The target is a hemerythrin-like metal-binding domain protein from Clostridiaceae.

Target sequence: MLIWKNEYSIGVDMIDKQHEHLFDIGNQAYELLKNELRVDKYDEIVQILEDLRQYTKFHFETEENYMAQINYLQLSDQKMEHENFIKKISDIDFRKLDENPNKYLDDILSFVFGWILDHVLNKDKLIAQNQG

Starting minibinder sequence: SRQEAIFNLFVPMNAEENGISEETARRLLRENYAAARAEMGDEDVSSEPGYYVLMTKVMFKADAAVEKLNQ

Predicted complex (target, then binder):
């Protein structure tokens, strides 16, 4: 389970709330993956992953609009990283369920949230620090 | 290195969250990193996908360790 921590906050309320919502979406999928009593959970997990993909696009647009409003100097770098990540998750076939679908979907989620956490802590935290 | 990048990211945050020194947080993170790395076996953690999967698994190990201490 992805535990939201105050230390993940970057200091921009709307962006912080969206980061929390990303964790909420991810946790819905992780909880289903852990539920060994659900034999028909994979269609539901795939739908959650589709929702996550769409919310991530929306979230990046929100961040980029904020960065543009404050004339953030590294906006172009952030846009490039966002575009590269969106391309990677768009190329993933969530319904390519092999002999080990739990591992396949777990790896997808773990990749996505490893990237998100790294991006938030290493890149997004700088946004508030560079407000003039 | 990717290990040092993960440590730089998590050590200060884990120290603050748990009310412990950074030295103690680093020692515990070594254990969690080793456990996460062992779970991944021969998977290539130098690749971008492998690195981010590893980061998430280290985070899960760290959170599970805290839960056990609070039981």
């Amino acid at each position: 389970m992805l535990i939201w921590k105050n230390e993940y906050s970057i200091g921009v309320d709307m962006i912080d709330k969206q980061h929390e919502h990303l964790f909420d979406i991810g946790n819905q999928a992780y909880e289903l993956l852990k539920n060994e009593l659900r034999v028909d959970k994979y269609d539901e997990i795939v739908q959650i992953l589709e929702d996550l993909r769409q919310y991530t696009k929306f979230h990046f647009e929100t961040e980029e609009n904020y960065m543009a409003q404050i004339n953030y100097l590294q906006l172009s770098d952030q846009k490039m990283e966002h575009e590269n990540f969106i391309k990677k998750i768009s190329d993933i076939d969530f319904r390519k369920l092999d002999e080990n679908p739990n591992k396949y979907l777990d790896d997808i989620l773990s990749f996505v949230f490893g990237w998100i956490l790294d991006h938030v802590l290493n890149k997004d935290k700088l946004i508030a620090q560079n407000q003039g | 290195s990717r290990q040092e990048a993960i440590f730089n990211l998590f050590v200060p945050m884990n120290a603050e969250e748990n009310g412990i020194s950074e030295e103690t947080a680093r020692r515990l993170l070594r254990e969690n990193y080793a456990a996460a790395r062992a779970e991944m076996g021969d998977e290539d953690v130098s690749s971008e996908p492998g690195y981010y999967v590893l980061m998430t698994k280290v985070m899960f190990k760290a959170d599970a360790a805290v839960e056990k201490l609070n039981q």

Every structure here is computed, and every effect on binding is a prediction drawn from those structures rather than a measurement.

Problem: What does M13Q, in helix 1, do to the starting binder?

Solution: Predicted affinity is higher, and this mutant becomes the working design. Glutamine keeps methionine's contacts with target E7 and L121 but leaves Y8. Binder L9 now touches target D118, and binder Y52 hydrogen-bonds to it. A polar amide may suit the neighbourhood of E7, or the benefit may arise at D118.

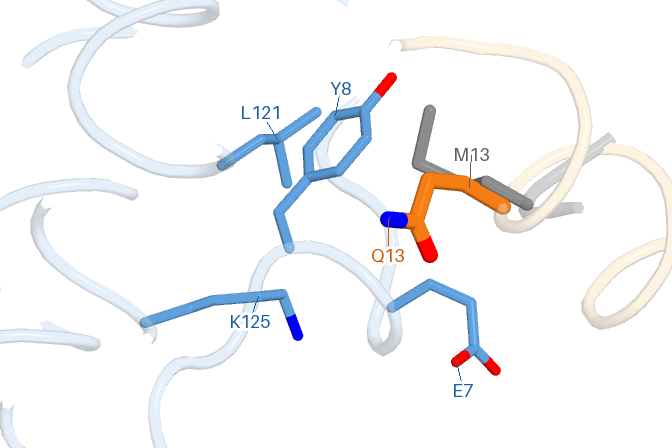
M13Q near target E7, Y8, L121 and K125, with the old side chain gray, the new one orange and target residues blue. Each close-up shows one of several predicted models, with close polar atoms joined by dashes; a bond that most other predictions lack is treated as absent in the text.

Problem: How does L9I+E17Q fare in the same helix?

Solution: The modelled interaction gets much weaker. Isoleucine still reaches target L121 but loses leucine's contact with D118. Glutamine stays against target K5 without the charge needed for glutamate's salt bridge. Either loss could matter, and neither replacement is kept.

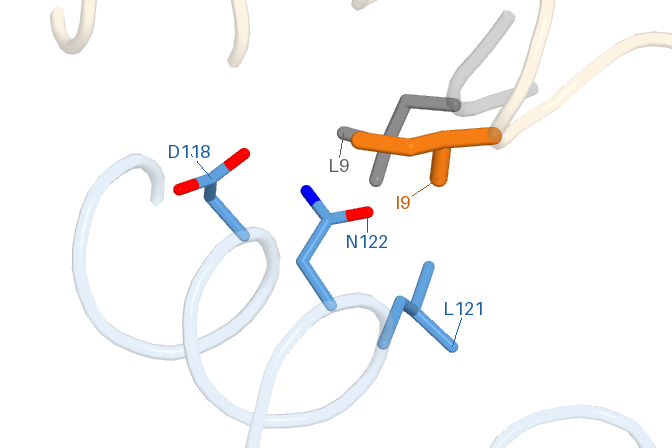
L9I with target D118, L121 and N122.

Problem: What follows from F60L in helix 3?

Solution: Predicted affinity is about the same, so F60 stays. Phenylalanine lies against target M1, L2 and Y30, whereas leucine, in a shifted pose, meets Y30, L33 and K34. Binder R2 gains a salt bridge to target D118, while binder L9 and F10 lose target D118 and L117 respectively. These changes may offset one another.

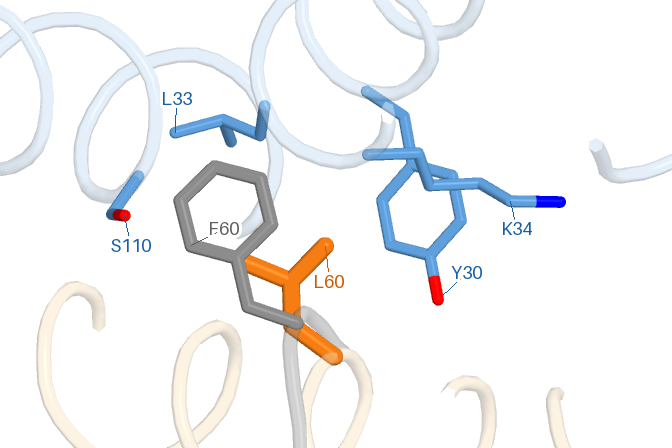
F60L with target Y30, L33, K34 and S110, the old binder overlaid on the new pose.

Problem: Does E16L in helix 1 make a difference?

Solution: Predicted affinity is lower, and the mutant is set aside. Glutamate sits close to the like-charged target E7, and leucine rests against it without that repulsion. This looks favorable, so the local contacts do not explain the result, although binder L9 does lose touch with target D118.

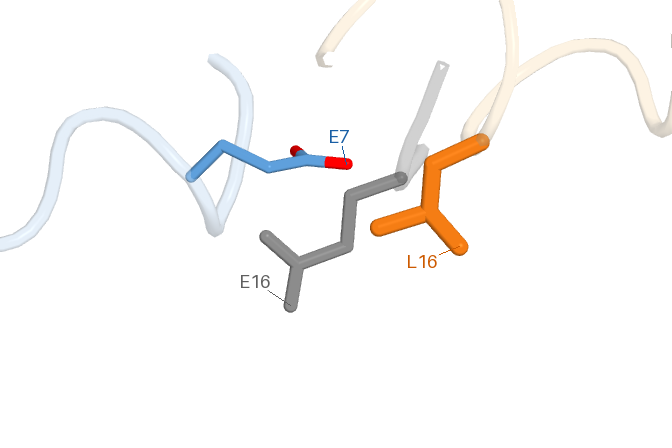
E16L beside target E7.

Problem: What happens with V53Y in helix 3?

Solution: The modelled interaction is far weaker, and V53 remains. Valine nestles against target D107, S110 and F111. The mutant cannot be placed reliably on the target, so its contacts are unknown, but tyrosine's ring may be too large for this spot.

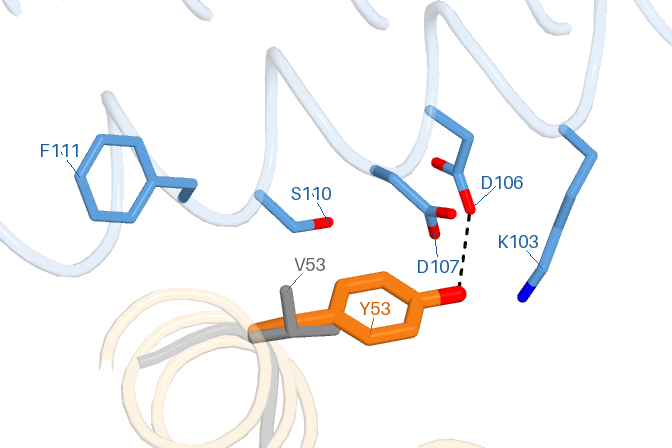
V53Y with target K103, D106, D107, S110 and F111.

Problem: What is the combined effect of F10Y+P12E+V45T?

Solution: Predicted affinity is much higher, and all three replacements enter the working design. In helix 1, Y10 keeps phenylalanine's contact with target L117 and adds F113. Where proline has no steady partner, E12 hydrogen-bonds to target Y8, despite the nearby negative E7. Loop position 45 has no lasting target contact before or after.

The pose shifts as well. Binder R2 forms a salt bridge with target D118, the backbone of binder A5 hydrogen-bonds to target N122, and binder E17 leaves target K5. Removing a proline may let helix 1 settle differently, but no single replacement can be credited.

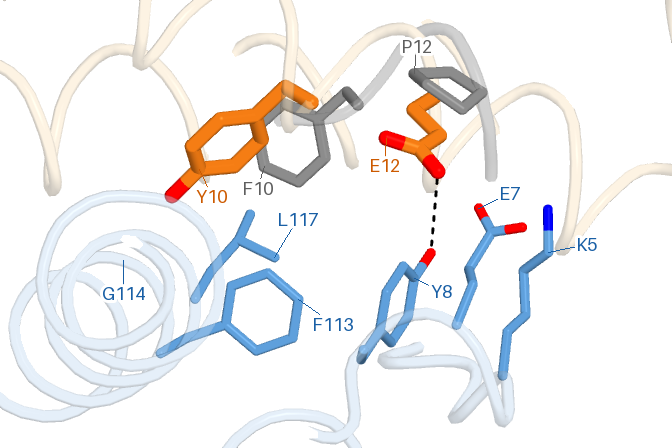
F10Y+P12E with target K5, E7, Y8, F113, G114 and L117, the old binder overlaid on the new pose.

Problem: How does the working design respond to E16L+E17A in helix 1?

Solution: The modelled interaction gets stronger, and both replacements are carried forward. L16 retains glutamate's contact with target I3 and adds K5. A17 gives up hydrogen bonds to target Y30 and the M1 backbone, and also settles against I3. Nonpolar side chains plausibly suit that isoleucine. The contrast with E16L alone could reflect the shifted pose or the accompanying alanine.

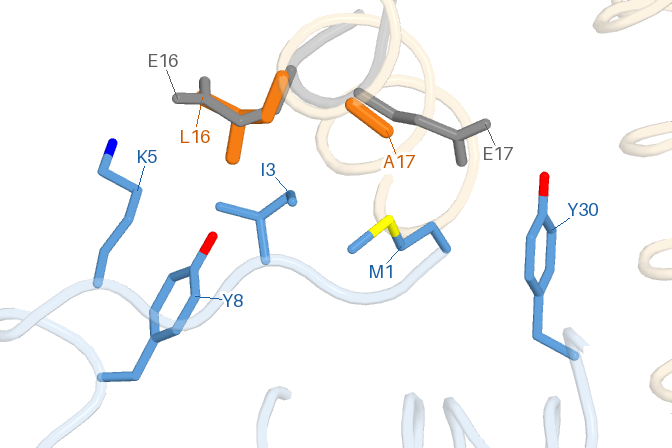
E16L+E17A with target M1, I3, K5, Y8 and Y30.

Problem: What does the loop replacement E43D do?

Solution: Predicted affinity hardly moves, and E43 is retained. Either acid forms a salt bridge with target K103 while lying near the negative D107, so side-chain length seems to matter little.

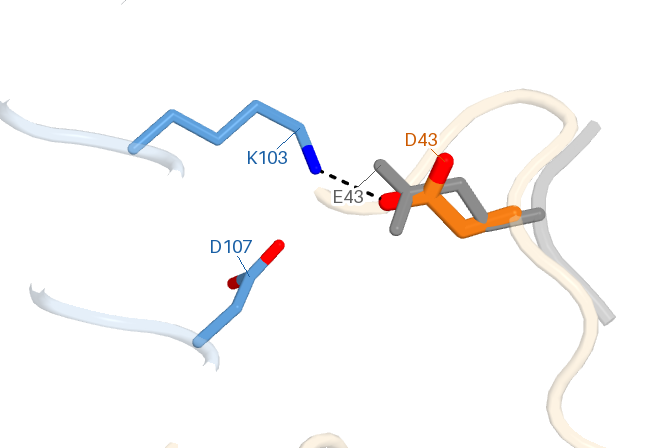
E43D with target K103 and D107.

Problem: How does Q13S in helix 1 compare?

Solution: It weakens the modelled interaction, so Q13 stays. Glutamine touches target L2 and L117 and hydrogen-bonds to Y8 and the I3 backbone. Serine keeps L117 but bonds to the target's M1 backbone instead. It is probably too short to span glutamine's partners.

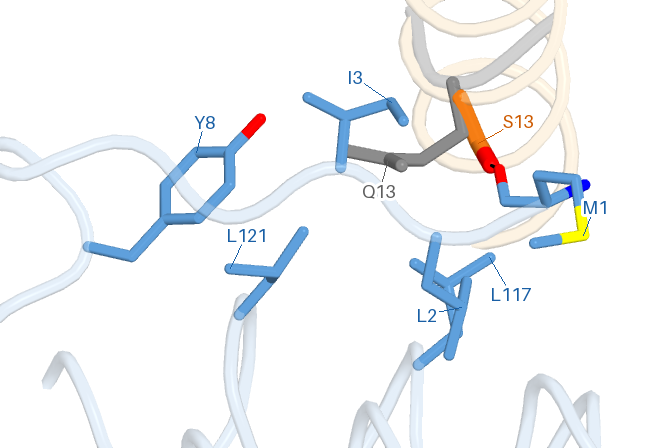
Q13S with target M1, L2, I3, Y8, L117 and L121.

Problem: What comes of M59L in helix 3?

Solution: The modelled interaction is essentially unchanged, and the replacement is not adopted. Methionine touches target Y30 and F113, while leucine reaches only F113. Binder T56 also picks up that ring, which may compensate.

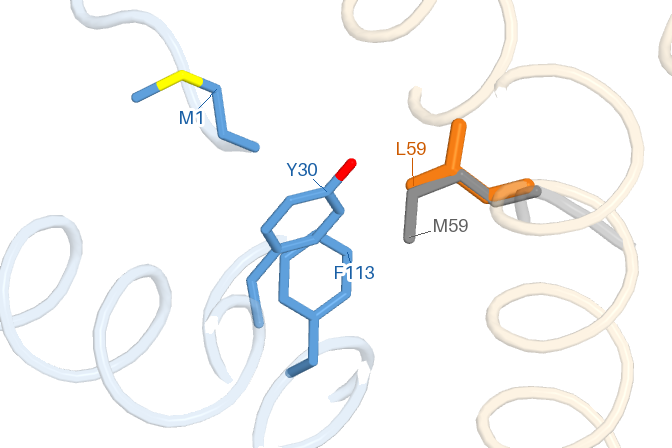
M59L with target M1, Y30 and F113.

Problem: What does R2V+L16R+V53M do across helices 1 and 3?

Solution: Predicted affinity is far lower, and the working design stands. V2 lacks arginine's salt bridge to target D118. R16 still touches target I3 but brings a positive charge close to K5, and M53 keeps target S110 and F111 while losing D107. The pose shifts, taking binder L9 away from target L117 and N122. The individual costs cannot be separated.

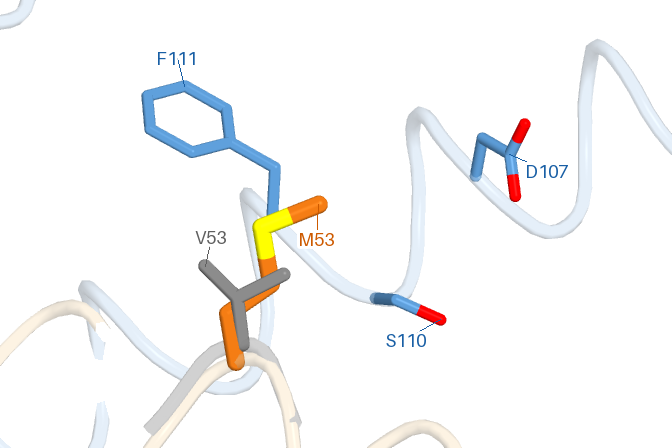
V53M with target D107, S110 and F111, the old binder overlaid on the new pose.

Problem: Where does Y10F+F60I, in the same helices, lead?

Solution: Predicted affinity stays about level, so Y10 and F60 remain. F10 keeps target F113 and L117 and adds G114. I60 covers target Y30, L33 and K34 as phenylalanine does, and its backbone hydrogen-bonds to Y30. This suggests that neither the hydroxyl at position 10 nor the ring at 60 is essential.

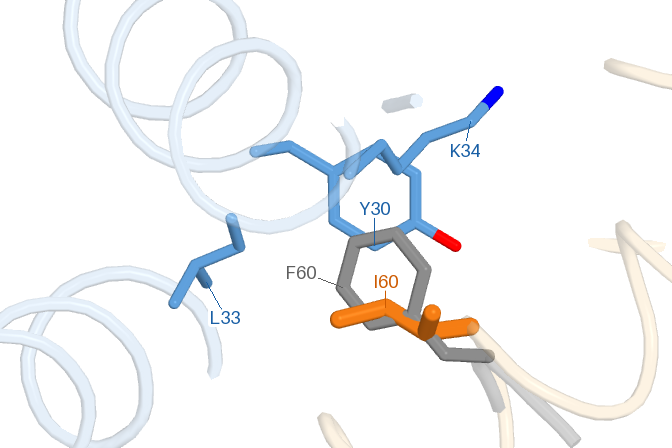
F60I with target Y30, L33 and K34.

Problem: Does A5S in helix 1 change the prediction?

Solution: The modelled interaction is about as strong as before, and A5 is kept. Alanine already hydrogen-bonds to target N122 through its backbone, so serine's bond to the same residue appears to add little.

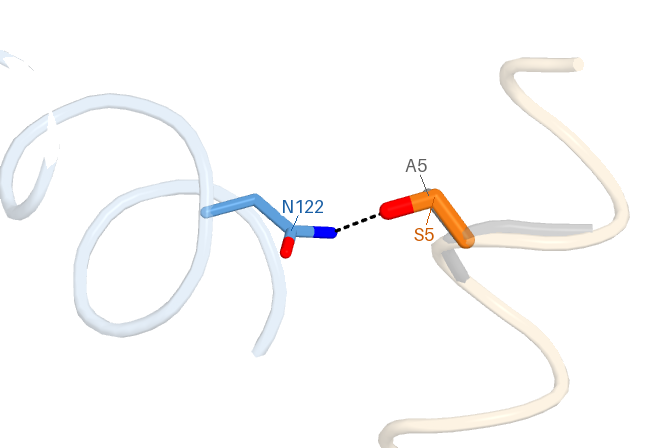
A5S beside target N122.

Problem: What about A5E+E43Y, in helix 1 and the loop?

Solution: There is no clear change in predicted affinity, and neither replacement is taken up. E5 only grazes target N122, without alanine's backbone hydrogen bond. Y43 loses the salt bridge to target K103 but also removes a negative charge beside D107, and merely brushes both. These polar contacts may contribute little overall.

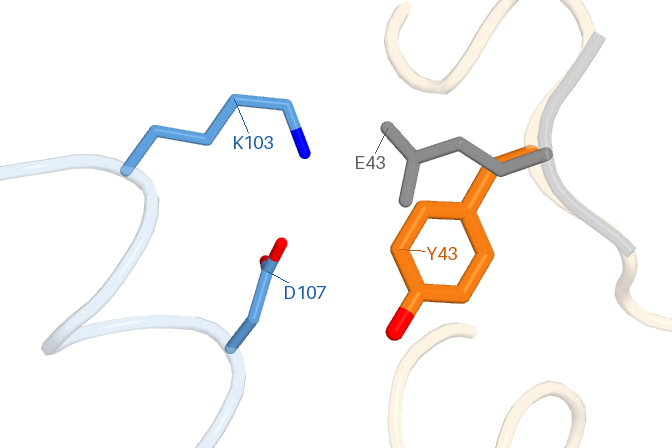
E43Y with target K103 and D107.

Problem: How does P49Y in helix 3 turn out?

Solution: Predicted affinity is similar, and P49 stays. Proline touches target F111, and tyrosine extends that contact to K88 and I108. The contacts do not explain why the wider coverage brings no gain.

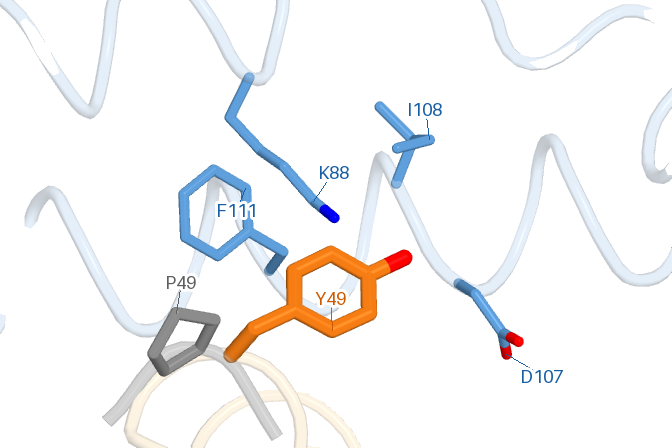
P49Y with target K88, D107, I108 and F111.

Problem: What happens when helix 1 carries I6N+L9Y+A17E?

Solution: The modelled interaction becomes much weaker, and the mutant is dropped. The binder adopts a different pose. Position 6 trades target D118 for a hydrogen bond to K5, and position 9 leaves target L117, D118, L121 and N122 for I3 and K5. Position 17 moves from target I3 to M1, forming a salt bridge with K34 near the negative E31. Losing leucine's seat is a plausible cause, though it is not tested separately.

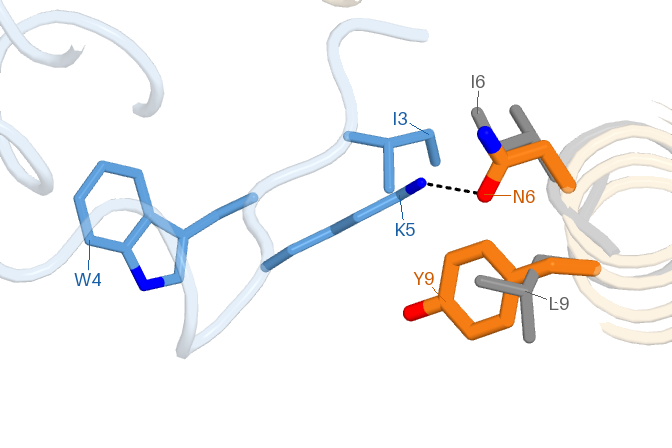
I6N+L9Y with target I3, W4 and K5, the old binder overlaid on the new pose.

Problem: What is the effect of V53H in helix 3?

Solution: Predicted affinity falls, so valine is retained. Histidine touches target D107 and S110 and hydrogen-bonds to D107, but loses valine's contact with F111. Binder T56 also loses its hydrogen bond to the target's S110 backbone, and binder E48 its salt bridge to target K123. Together with the tyrosine and methionine mutants, this suggests a site suited to a compact nonpolar residue.

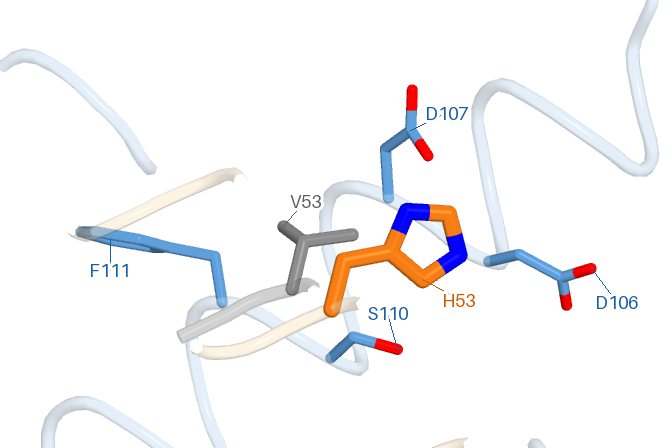
V53H with target D106, D107, S110 and F111.

Problem: How does L16W fare in helix 1?

Solution: The modelled interaction gets weaker, and L16 stays. Both side chains lie against target I3 and K5, but with tryptophan, binder E12 loses its hydrogen bond and contact with target Y8, and binder M59 leaves target Y30. The bulky ring may disturb the fit beyond its own site.

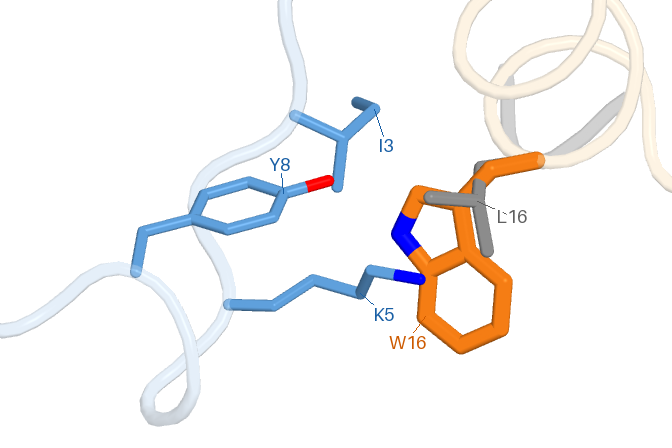
L16W with target I3, K5 and Y8.

Problem: What results from R2K+Y10F+Q13M in helix 1?

Solution: Predicted affinity is much lower, and none of these is kept. Lysine fails to maintain arginine's salt bridge to target D118, and F10 holds target L117 but not F113. M13 touches target L2, I3 and Y8 without glutamine's hydrogen bonds. In the shifted pose, binder L9 loses target L117 and N122. Y10F is tolerated alongside F60I, so the other replacements are likelier causes, though neither is isolated here.

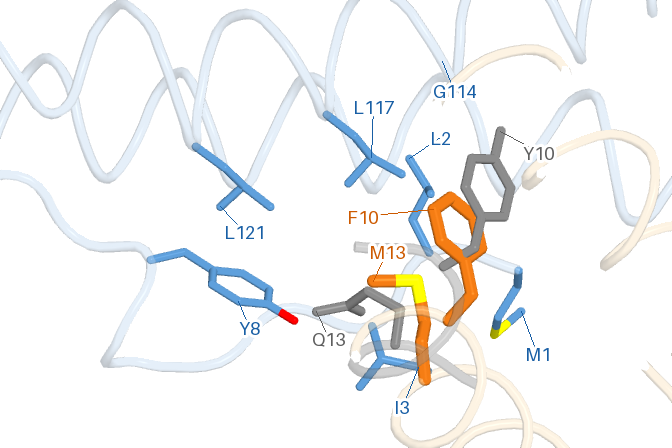
Y10F+Q13M with target M1, L2, I3, Y8, G114, L117 and L121, the old binder overlaid on the new pose.

The best design overall carries F10Y+P12E+M13Q+E16L+E17A+V45T. Its predicted affinity is far higher than the starting binder's, and its interface is modelled with confidence.

Final sequence: SRQEAIFNLYVEQNALANGISEETARRLLRENYAAARAEMGDEDTSSEPGYYVLMTKVMFKADAAVEKLNQ

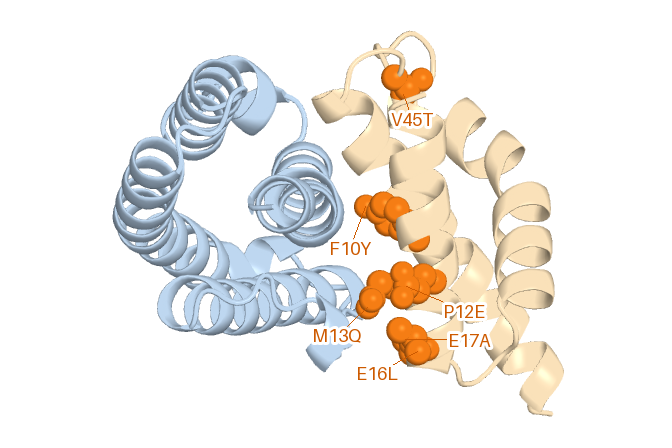
The final complex, with the target pale blue, the binder pale orange and side chains that differ from the start as orange spheres.

Against this target, the predictions favor a binder that presents nonpolar side chains from helices 1 and 3, supported by well-placed polar groups. In helix 1, that means leucine at 9 against target L117, D118, L121 and N122, an aromatic ring at 10 against target F113 and L117, and glutamine at 13 to hydrogen-bond with target Y8 and the I3 backbone. Combined replacements also point to arginine at 2 for target D118, glutamate at 12 for target Y8, and leucine at 16 with alanine at 17 over target I3.

In helix 3, the favored design places compact V53 against target D107, S110 and F111. Binder Y52 and T56, never varied, hydrogen-bond to target D118 and the S110 backbone respectively. Binder positions 59 and 60 accept the nonpolar alternatives tried, and 5, 43 and 49 appear tolerant. The predictions disfavor larger residues at 53, tryptophan at 16, serine or methionine at 13, and combinations that pull binder position 9 away from its partners.